The target is a ChsH2 C-terminal OB-fold domain-containing protein from Pseudoteredinibacter.

Target sequence: MVGQSINGHGPWAEYQQRLNAGQFCIQQGGNGDYFFYPRVNVPAQGGTDWQWVEASGRASIYSLSRIPQRPERGGDYYVAIVELAEGPRLMSQLRLNLDAQPQIGDSVLAIIEQKEDADALLVFQHGEVA

Starting nanobody binder, numbered sequentially rather than by an antibody scheme: EVQLVESGGGLVQPGGSLRLSCAASGRTYIIGIMGWFRQAPGKGRELVASIYTPGGSTYYPDSVEGRFTISRDNAKRMVYLQMNSLRAEDTAVYYCAALIVDYGTDTPAYWGQGTQVTVSS

In silico complex, binder last:
């Protein structure tokens, strides 16, 4: 993952600030297409004709990997590429019951984990919203 | 770990309004689905509003749709219930609840202590 901008005022910093405030935002170009990860310029087209929009949080599992981890460190977990309803794909961790047996195509919902003294983390859990 | 505290209940005349607040606290917090439930004497708890806090999608049962509005301020870890056009049958203890922590069930994982709403002339 590319780090934050040098001055902390670029799109990565703005994304993280919104996430820390409990908002999952993605960029939408003037052409209406959505994109993620945060960028200064609209993909392919170029230029700065874009705006932040709140994502719906709805996504589906596009790819899935189970990552082994010792029980004392929290046990196995899942990493996935998810496809947002708005179109962009992103890699994230899943927060699932171990018995859930996630599958490619399952509906997932973005949630935001906050811990004291840390940047918020975007993760996904099984679920839908109407 | 997560604690929910409701406030804003009270006595109000039919047709009146109240605004309930739910404050969440804890060392680790998950911003996800939050809801308001109510329990009238001798009855079970029923959902009256829910919100997906990151995106803002809401749900209301028919009994309150158009009268109640749920909202949130994620930066303050607050969820609100604006109750308008109150009726005697809205009299109940109102509970705030966090659902998303126990994924895979419809049962909320954390409950507040409740706040009494009484609609009476």
């Amino acid at each position: 993952m590319v780090g934050q901008s040098i001055n902390g005022h670029g799109p990565w910093a703005e994304y993280q600030q919104r996430l820390n405030a409990g908002q999952f935002c993605i960029q939408q170009g003037g052409n209406g297409d959505y994109f993620f990860y945060p960028r200064v310029n609209v993909p392919a087209q170029g230029g700065t004709d874009w705006q932040w929009v709140e994502a719906s949080g709805r996504a589906s599992i596009y790819s899935l990997s189970r990552i082994p981890q010792r029980p004392e460190r929290g046990g196995d977990y899942y990493v996935a590429i998810v496809e947002l309803a708005e179109g962009p794909r992103l890699m994230s961790q899943l927060r699932l019951n171990l018995d859930a047996q996630p599958q490619i195509g399952d509906s997932v919902l973005a949630i935001i984990e906050q811990k004291e003294d840390a940047d918020a983390l975007l993760v996904f859990q099984h679920g839908e919203v109407a | 770990e997560v604690q929910l505290v409701e406030s804003g209940g009270g006595l109000v005349q039919p047709g009146g309004s109240l605004r309930l607040s739910c404050a969440a606290s804890g060392r680790t917090y998950i911003i996800g689905i939050m809801g308001w439930f109510r329990q009238a004497p001798g009855k079970g708890r029923e959902l009256v509003a829910s919100i997906y806090t990151p995106g803002g999608s809401t749900y209301y049962p028919d009994s309150v749709e158009g009268r109640f509005t749920i909202s949130r301020d994620n930066a303050k870890r607050m969820v609100y219930l604006q109750m308008n056009s109150l009726r005697a049958e809205d009299t109940a203890v109102y509970y705030c609840a966090a659902l998303i922590v126990d994924y895979g069930t419809d049962t909320p994982a954390y409950w507040g202590q409740g706040t009494q709403v009484t609609v009476s002339s």

All structures and outcomes below are computed predictions, and none is a laboratory measurement.

## Trial 1: Asp106Leu

With Asp106Leu in the binder's CDR3, predicted binding is stronger than for the starting design. Neither side chain touches the target consistently. Elsewhere, binder Val101 gains contact with target His126, while binder Ile33 loses target Leu109. Trading a negative charge for a hydrophobic group may shift the loop, but the contacts offer no direct explanation. This variant becomes the reference, the design on which further substitutions are made and judged.

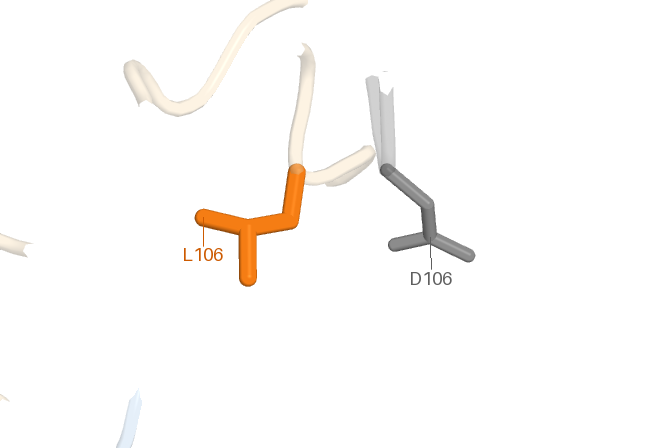
Asp106Leu, with no target residue near enough to draw; close-ups show the old side chain in gray, the new in orange and target residues in blue. Only one of the repeated predictions is pictured each time, with dashes for its possible hydrogen bonds; the text goes by what most predictions agree on, which may be fewer bonds.

## Trial 2: Gly55Leu

Gly55Leu, in CDR2, is predicted to bind far worse. The glycine grazes target Ala55 and Ser56, whereas the leucine variant cannot be placed reliably on the target. Glycine takes up little room and permits unusual backbone angles, and either property may matter here. The reference stands.

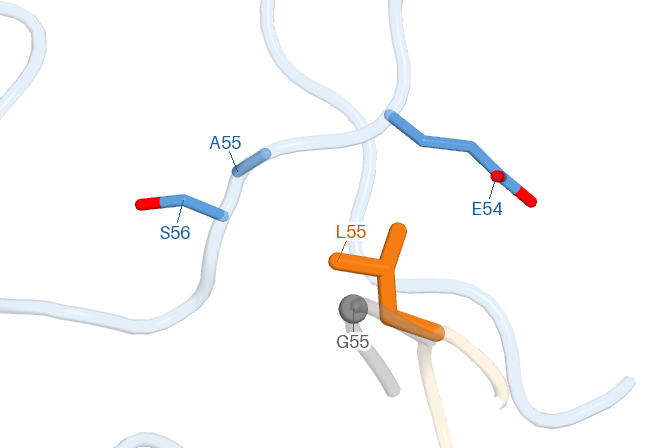
Gly55Leu beside target Glu54, Ala55 and Ser56.

## Trial 3: Arg27Phe

The CDR1 substitution Arg27Phe ranks much worse and is discarded. Arg27 holds target Glu116 through a salt bridge and a backbone hydrogen bond. Phenylalanine has no positive charge to pair with the glutamate, which may be why the variant finds no dependable binding position.

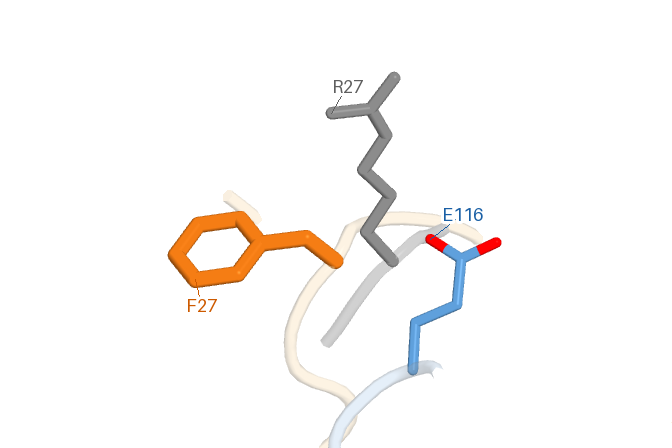
Arg27Phe beside target Glu116.

## Trial 4: Tyr103Gly

Tyr103Gly, in CDR3, leaves predicted binding about the same. The tyrosine rests against target Asp99 and hydrogen bonds to it, while glycine makes no lasting contact. That interaction therefore appears dispensable, although removing it brings no advantage, and the reference keeps Tyr103.

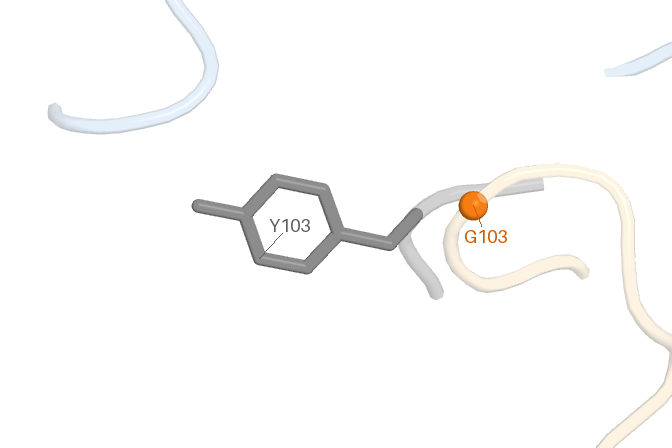
Tyr103Gly, with the old binder laid onto the new pose and no target residue close enough to draw.

## Trial 5: Ile31Thr

Ile31Thr, in CDR1, comes out far behind in the prediction. The isoleucine fits against target Gly22, Ile112 and Gln114, and its backbone hydrogen bonds to that of Ile112. With threonine, the binder's placement becomes uncertain. Threonine is similarly branched but smaller and polar, so the site probably needs hydrophobic bulk. Ile31 stays.

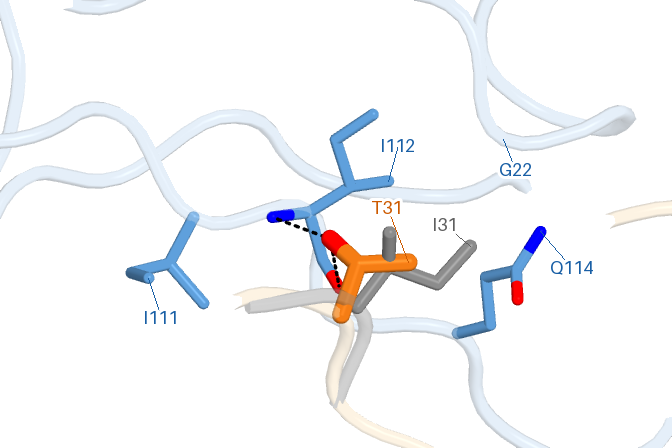
Ile31Thr among target Gly22, Ile111, Ile112 and Gln114.

## Trial 6: Ile30Ala/Ser57Met

Ile30Ala/Ser57Met, spanning CDR1 and CDR2, is predicted to diminish binding sharply. In the reference, binder Ile30 lies against target Ile111 and Glu113, and binder Ser57 against target Val129. The variant yields no reliable complex. Alanine removes hydrophobic surface and methionine adds bulk, but their effects cannot be separated. Neither is kept.

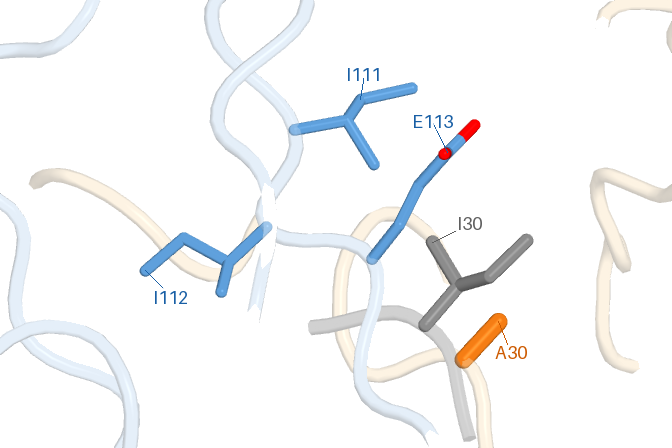
Ile30Ala near target Ile111, Ile112 and Glu113.

## Trial 7: Gly55Ser

Predicted binding is weaker with Gly55Ser. The serine brushes target Glu54 instead of Ala55 and Ser56. Binder Ile33 and Pro54 gain contact with target Leu109 and Ile112, respectively, but binder Ala75 in the framework loses its backbone hydrogen bond to target Ala21. Even a small side chain seems to shift the fit, though less damagingly than leucine. Glycine is retained.

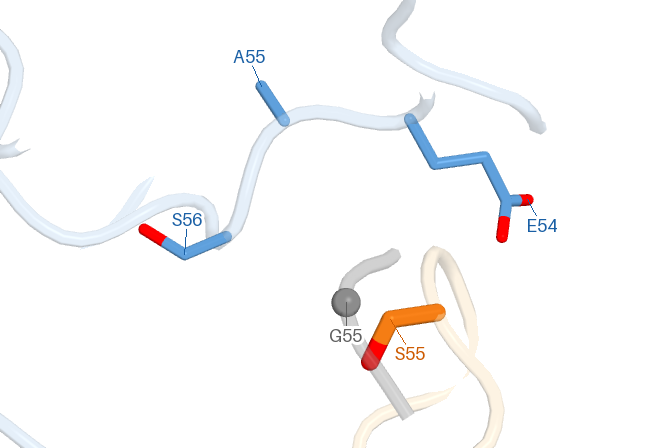
Gly55Ser beside target Glu54, Ala55 and Ser56.

## Trial 8: Tyr29Thr/Gly55Ser

Tyr29Thr/Gly55Ser ranks worse than the reference and is set aside. In CDR1, Thr29 preserves the tyrosine's backbone hydrogen bond to target Gln114. Ser55 lightly touches target Glu54, Ala55 and Ser56, and the changes elsewhere repeat those of Gly55Ser alone. The serine could thus account for the decline, with no clear sign that threonine helps or harms.

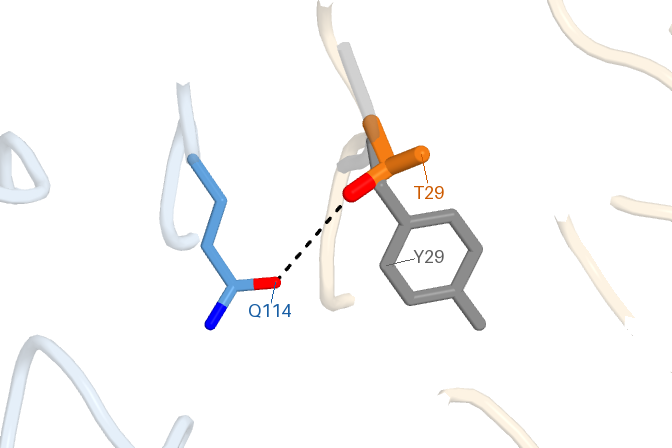
Tyr29Thr beside target Gln114.

## Trial 9: Pro54Ile

Pro54Ile, in CDR2, comes out far ahead in the prediction. Proline only skims target Glu54, Ala55 and Ala110, whereas isoleucine nestles against Phe24, Ala110, Ile111 and Ile112. Nearby, binder Tyr52 gives up its packing with target Ala110 but gains a hydrogen bond to the backbone of target Gly57. The branched side chain likely fills a hydrophobic patch that proline leaves largely uncovered. The new reference carries Ile54 and Leu106.

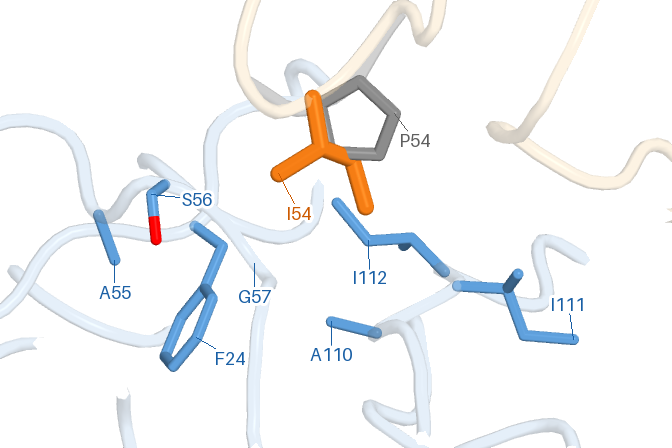
Pro54Ile with target Phe24, Ala110, Ile111 and Ile112 among the surrounding residues.

## Trial 10: Tyr29Ser/Gly55Asp

For Tyr29Ser/Gly55Asp, predicted binding is much weaker. Tyr29 supplies a backbone hydrogen bond to target Gln114 and Gly55 skirts target Ala55 and Ser56, but the variant has no well-defined position. Aspartate adds bulk and a negative charge near target Glu54, while serine may support CDR1 less well. Either could be responsible, and both are dropped.

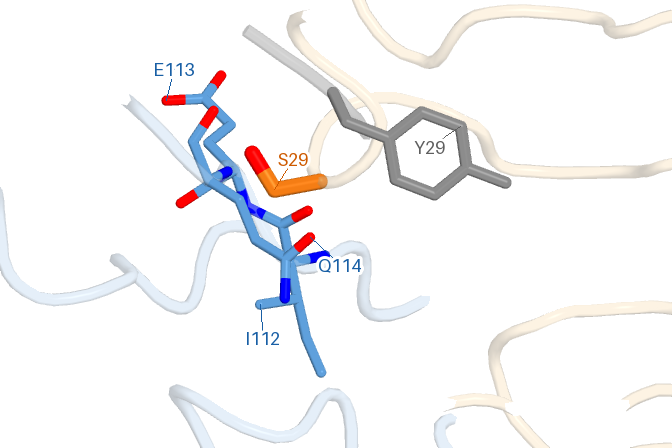
Tyr29Ser near target Ile112, Glu113 and Gln114, with the variant laid onto the earlier design's pose.

## Trial 11: Gly32Asp

Gly32Asp, in CDR1, ranks far below the reference. The glycine makes only glancing contact with target Ile111, and the aspartate variant cannot be positioned with confidence. A side chain here may crowd the interface, in this case also bringing a charge against a hydrophobic residue. Gly32 remains.

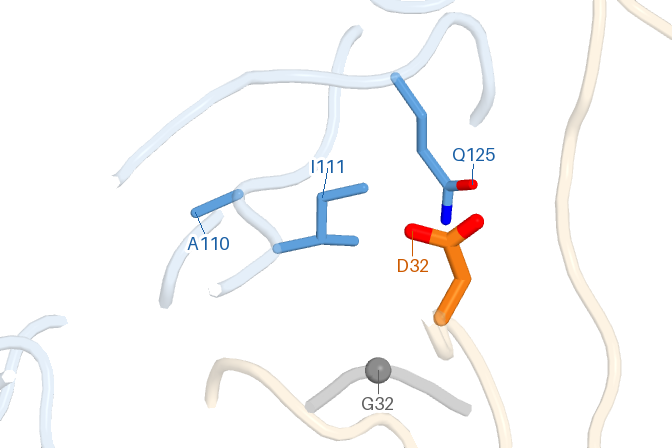
Gly32Asp near target Ala110, Ile111 and Gln125, with the variant laid onto the earlier design's pose.

## Trial 12: Ile31Lys/Tyr103Ser

Ile31Lys/Tyr103Ser is predicted to bind much worse, leaving the reference unchanged. Ile31 sits against target Gly22, Ile112 and Gln114, whereas Tyr103 now merely grazes target Ala100. No trustworthy arrangement emerges for the variant. The charged lysine is the likelier cause, given the earlier sensitivity of position 31 and tolerance of position 103, though it is not tested alone.

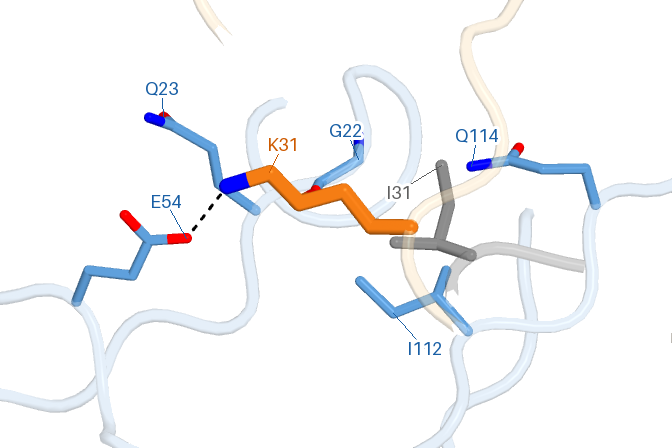
Ile31Lys near target Gly22, Gln23, Glu54, Ile112 and Gln114.

## Trial 13: Ile31Pro/Gly32Glu

Ile31Pro/Gly32Glu falls far behind in the prediction and is not adopted. The binder takes a different pose: position 31 loses its contacts with target Gly22, Ile112 and Gln114, and Glu32 forms a salt bridge with target Arg95 in place of glycine's light contact with Ile111. Proline cannot donate a backbone hydrogen bond and glutamate needs room, so either could dislodge CDR1. The new salt bridge evidently does not compensate.

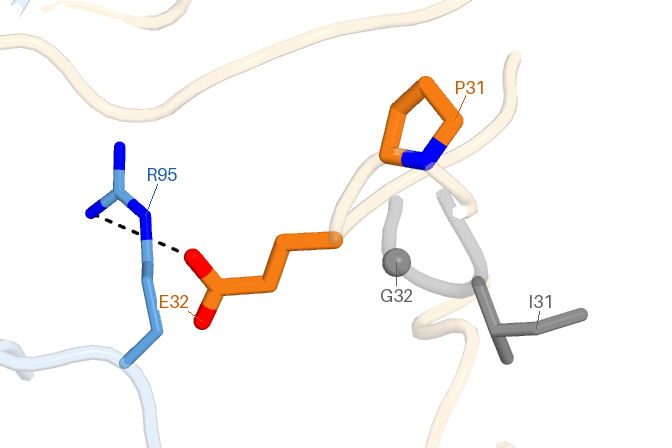
Ile31Pro/Gly32Glu with target Arg95, the old binder laid onto the new pose.

## Trial 14: Tyr52Ile

Tyr52Ile, in CDR2, is predicted to diminish binding greatly. Tyrosine lies against target Gly57, Leu109 and Val129 and hydrogen bonds to the backbones of Gly57 and Ala110. Isoleucine keeps only the contacts with Leu109 and Val129. Binder Ile33 and Leu106 pick up those same residues, respectively, while binder Arg27 loses its packing with target Glu116. Hydrophobic contact alone apparently cannot replace the tyrosine's reach and hydroxyl group, so Tyr52 stays.

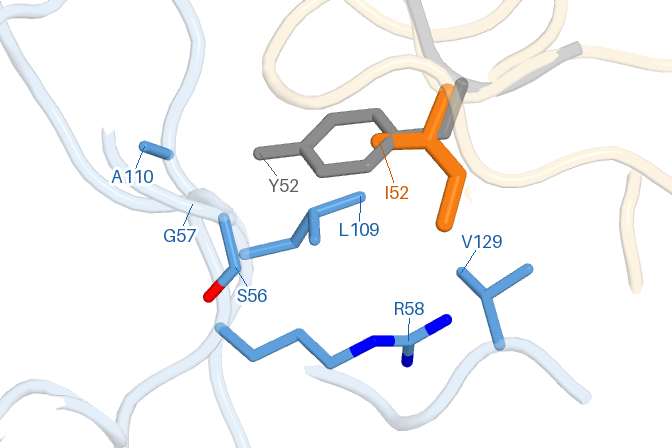
Tyr52Ile with target Gly57, Leu109, Ala110 and Val129 among its neighbors.

## Trial 15: Tyr29Asp

Tyr29Asp ranks much worse and is discarded. The tyrosine's steady contact is its backbone hydrogen bond to target Gln114, which aspartate could also make in principle, yet the variant's placement is unreliable. The contacts do not explain this. Because threonine preserves that bond, repulsion from nearby target Glu113 or an altered loop shape is plausible.

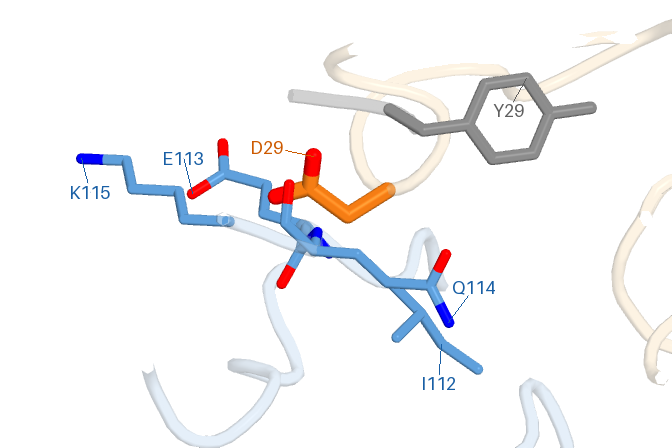
Tyr29Asp near target Ile112, Glu113, Gln114 and Lys115, with the variant laid onto the earlier design's pose.

## Trial 16: Val101Pro/Tyr103Gly

The CDR3 pair Val101Pro/Tyr103Gly is predicted to boost binding. Valine only brushes target His126, whereas proline settles against Gln125 and Gly127 and makes a backbone hydrogen bond to Asn97. Gly103 gives up the tyrosine's marginal contact with target Ala100. Since Tyr103Gly was neutral in an earlier reference, proline probably drives the gain, perhaps by shaping the loop, though the two may cooperate. Both join Ile54 and Leu106 in the reference.

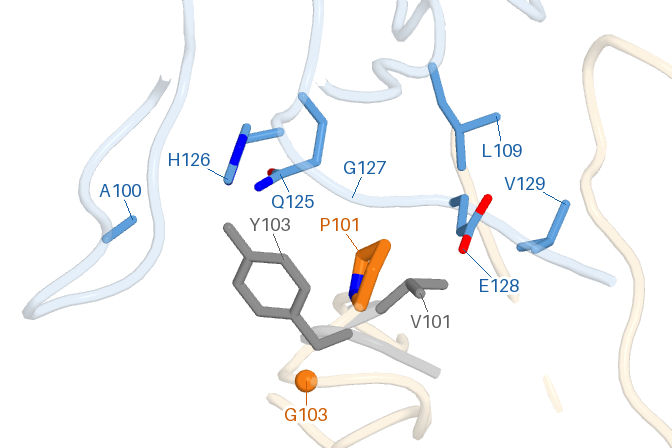
Val101Pro/Tyr103Gly near target Ala100, Gln125, His126 and Gly127.

## Trial 17: Gly32Met

With Gly32Met, predicted binding is far weaker. Methionine makes fuller contact with target Ile111 than glycine does, but packing is lost between binder Arg27 and target Glu116, binder Ile31 and target Gln114, and binder Pro101 and target Gly127. As aspartate also fares badly here, the likely problem is the presence of a side chain, charged or not. The reference keeps glycine.

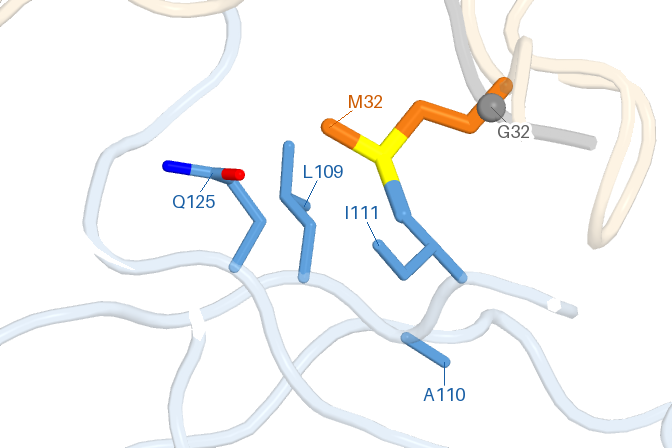
Gly32Met near target Leu109, Ala110, Ile111 and Gln125.

## Trial 18: Tyr52Asn/Pro101Leu

Tyr52Asn/Pro101Leu comes out behind in the prediction. Asn52 just reaches target Ser56, losing the tyrosine's hydrogen bonds and packing. Leu101 contacts target Leu109, Gln125, Gly127 and Glu128 but lacks proline's backbone hydrogen bond to Asn97. Binder Asp102 now bonds to that asparagine and binder Leu106 meets target Val129, while binder Ser57 loses its hydrogen bond to target Arg58. Losing Tyr52 plausibly explains the decline, but the leucine's own effect is unresolved. Neither substitution is kept.

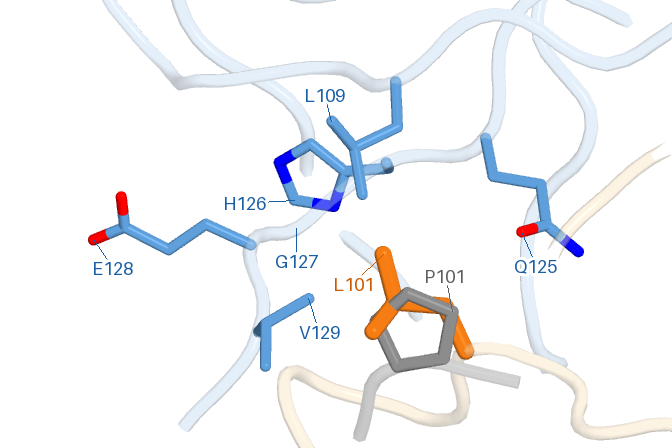
Pro101Leu with target Leu109, Gln125, Gly127 and Glu128 among its neighbors.

## Final design

The best design is the trial 16 variant, Pro54Ile/Val101Pro/Tyr103Gly/Asp106Leu. It is predicted to bind far better than the start, and its interface is modelled with confidence.

Final sequence: EVQLVESGGGLVQPGGSLRLSCAASGRTYIIGIMGWFRQAPGKGRELVASIYTIGGSTYYPDSVEGRFTISRDNAKRMVYLQMNSLRAEDTAVYYCAALIPDGGTLTPAYWGQGTQVTVSS

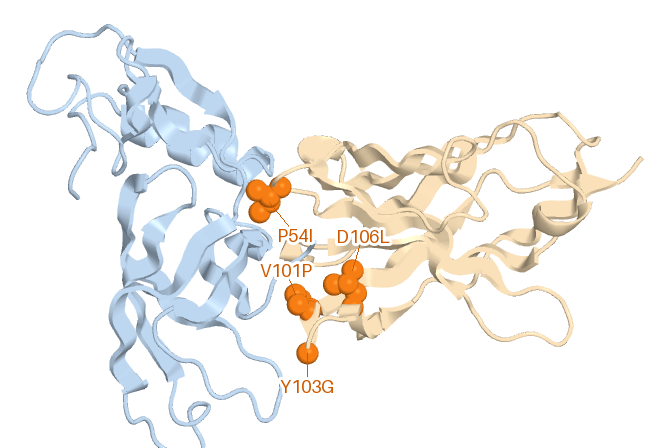
The whole final complex, with the target in pale blue, the binder in pale orange and side chains that differ from the start as orange spheres.

## What the predictions favor

The predictions favor a CDR1 that runs along target residues 111 to 116, held by backbone hydrogen bonds from binder positions 27, 29 and 31. Position 27 suits a positive side chain facing target Glu116, and position 31 a hydrophobic one against target Ile112. Binder Ile30 covers target Ile111, although its contribution is not isolated. The framework adds hydrogen bonds from Asn74, Ala75 and Arg77 to target Gly22, Ala21 and Gln114, respectively.

In CDR2, the preferred residues are tyrosine at 52, which combines packing with hydrogen bonds to the target backbone, and isoleucine at 54, against the hydrophobic patch around target Phe24 and Ile112. In CDR3, Pro101 paired with Gly103 is favored, placing the proline against target Gln125 and Gly127. Leucine ranks above aspartate at 106 despite making no steady contact.

The predictions argue against adding side chains at binder Gly32 or Gly55, placing aspartate at 29 or a polar residue at 31, and giving up Arg27 or Tyr52. Added hydrophobic bulk appears to help where the target leaves room for it, but not where it displaces existing contacts.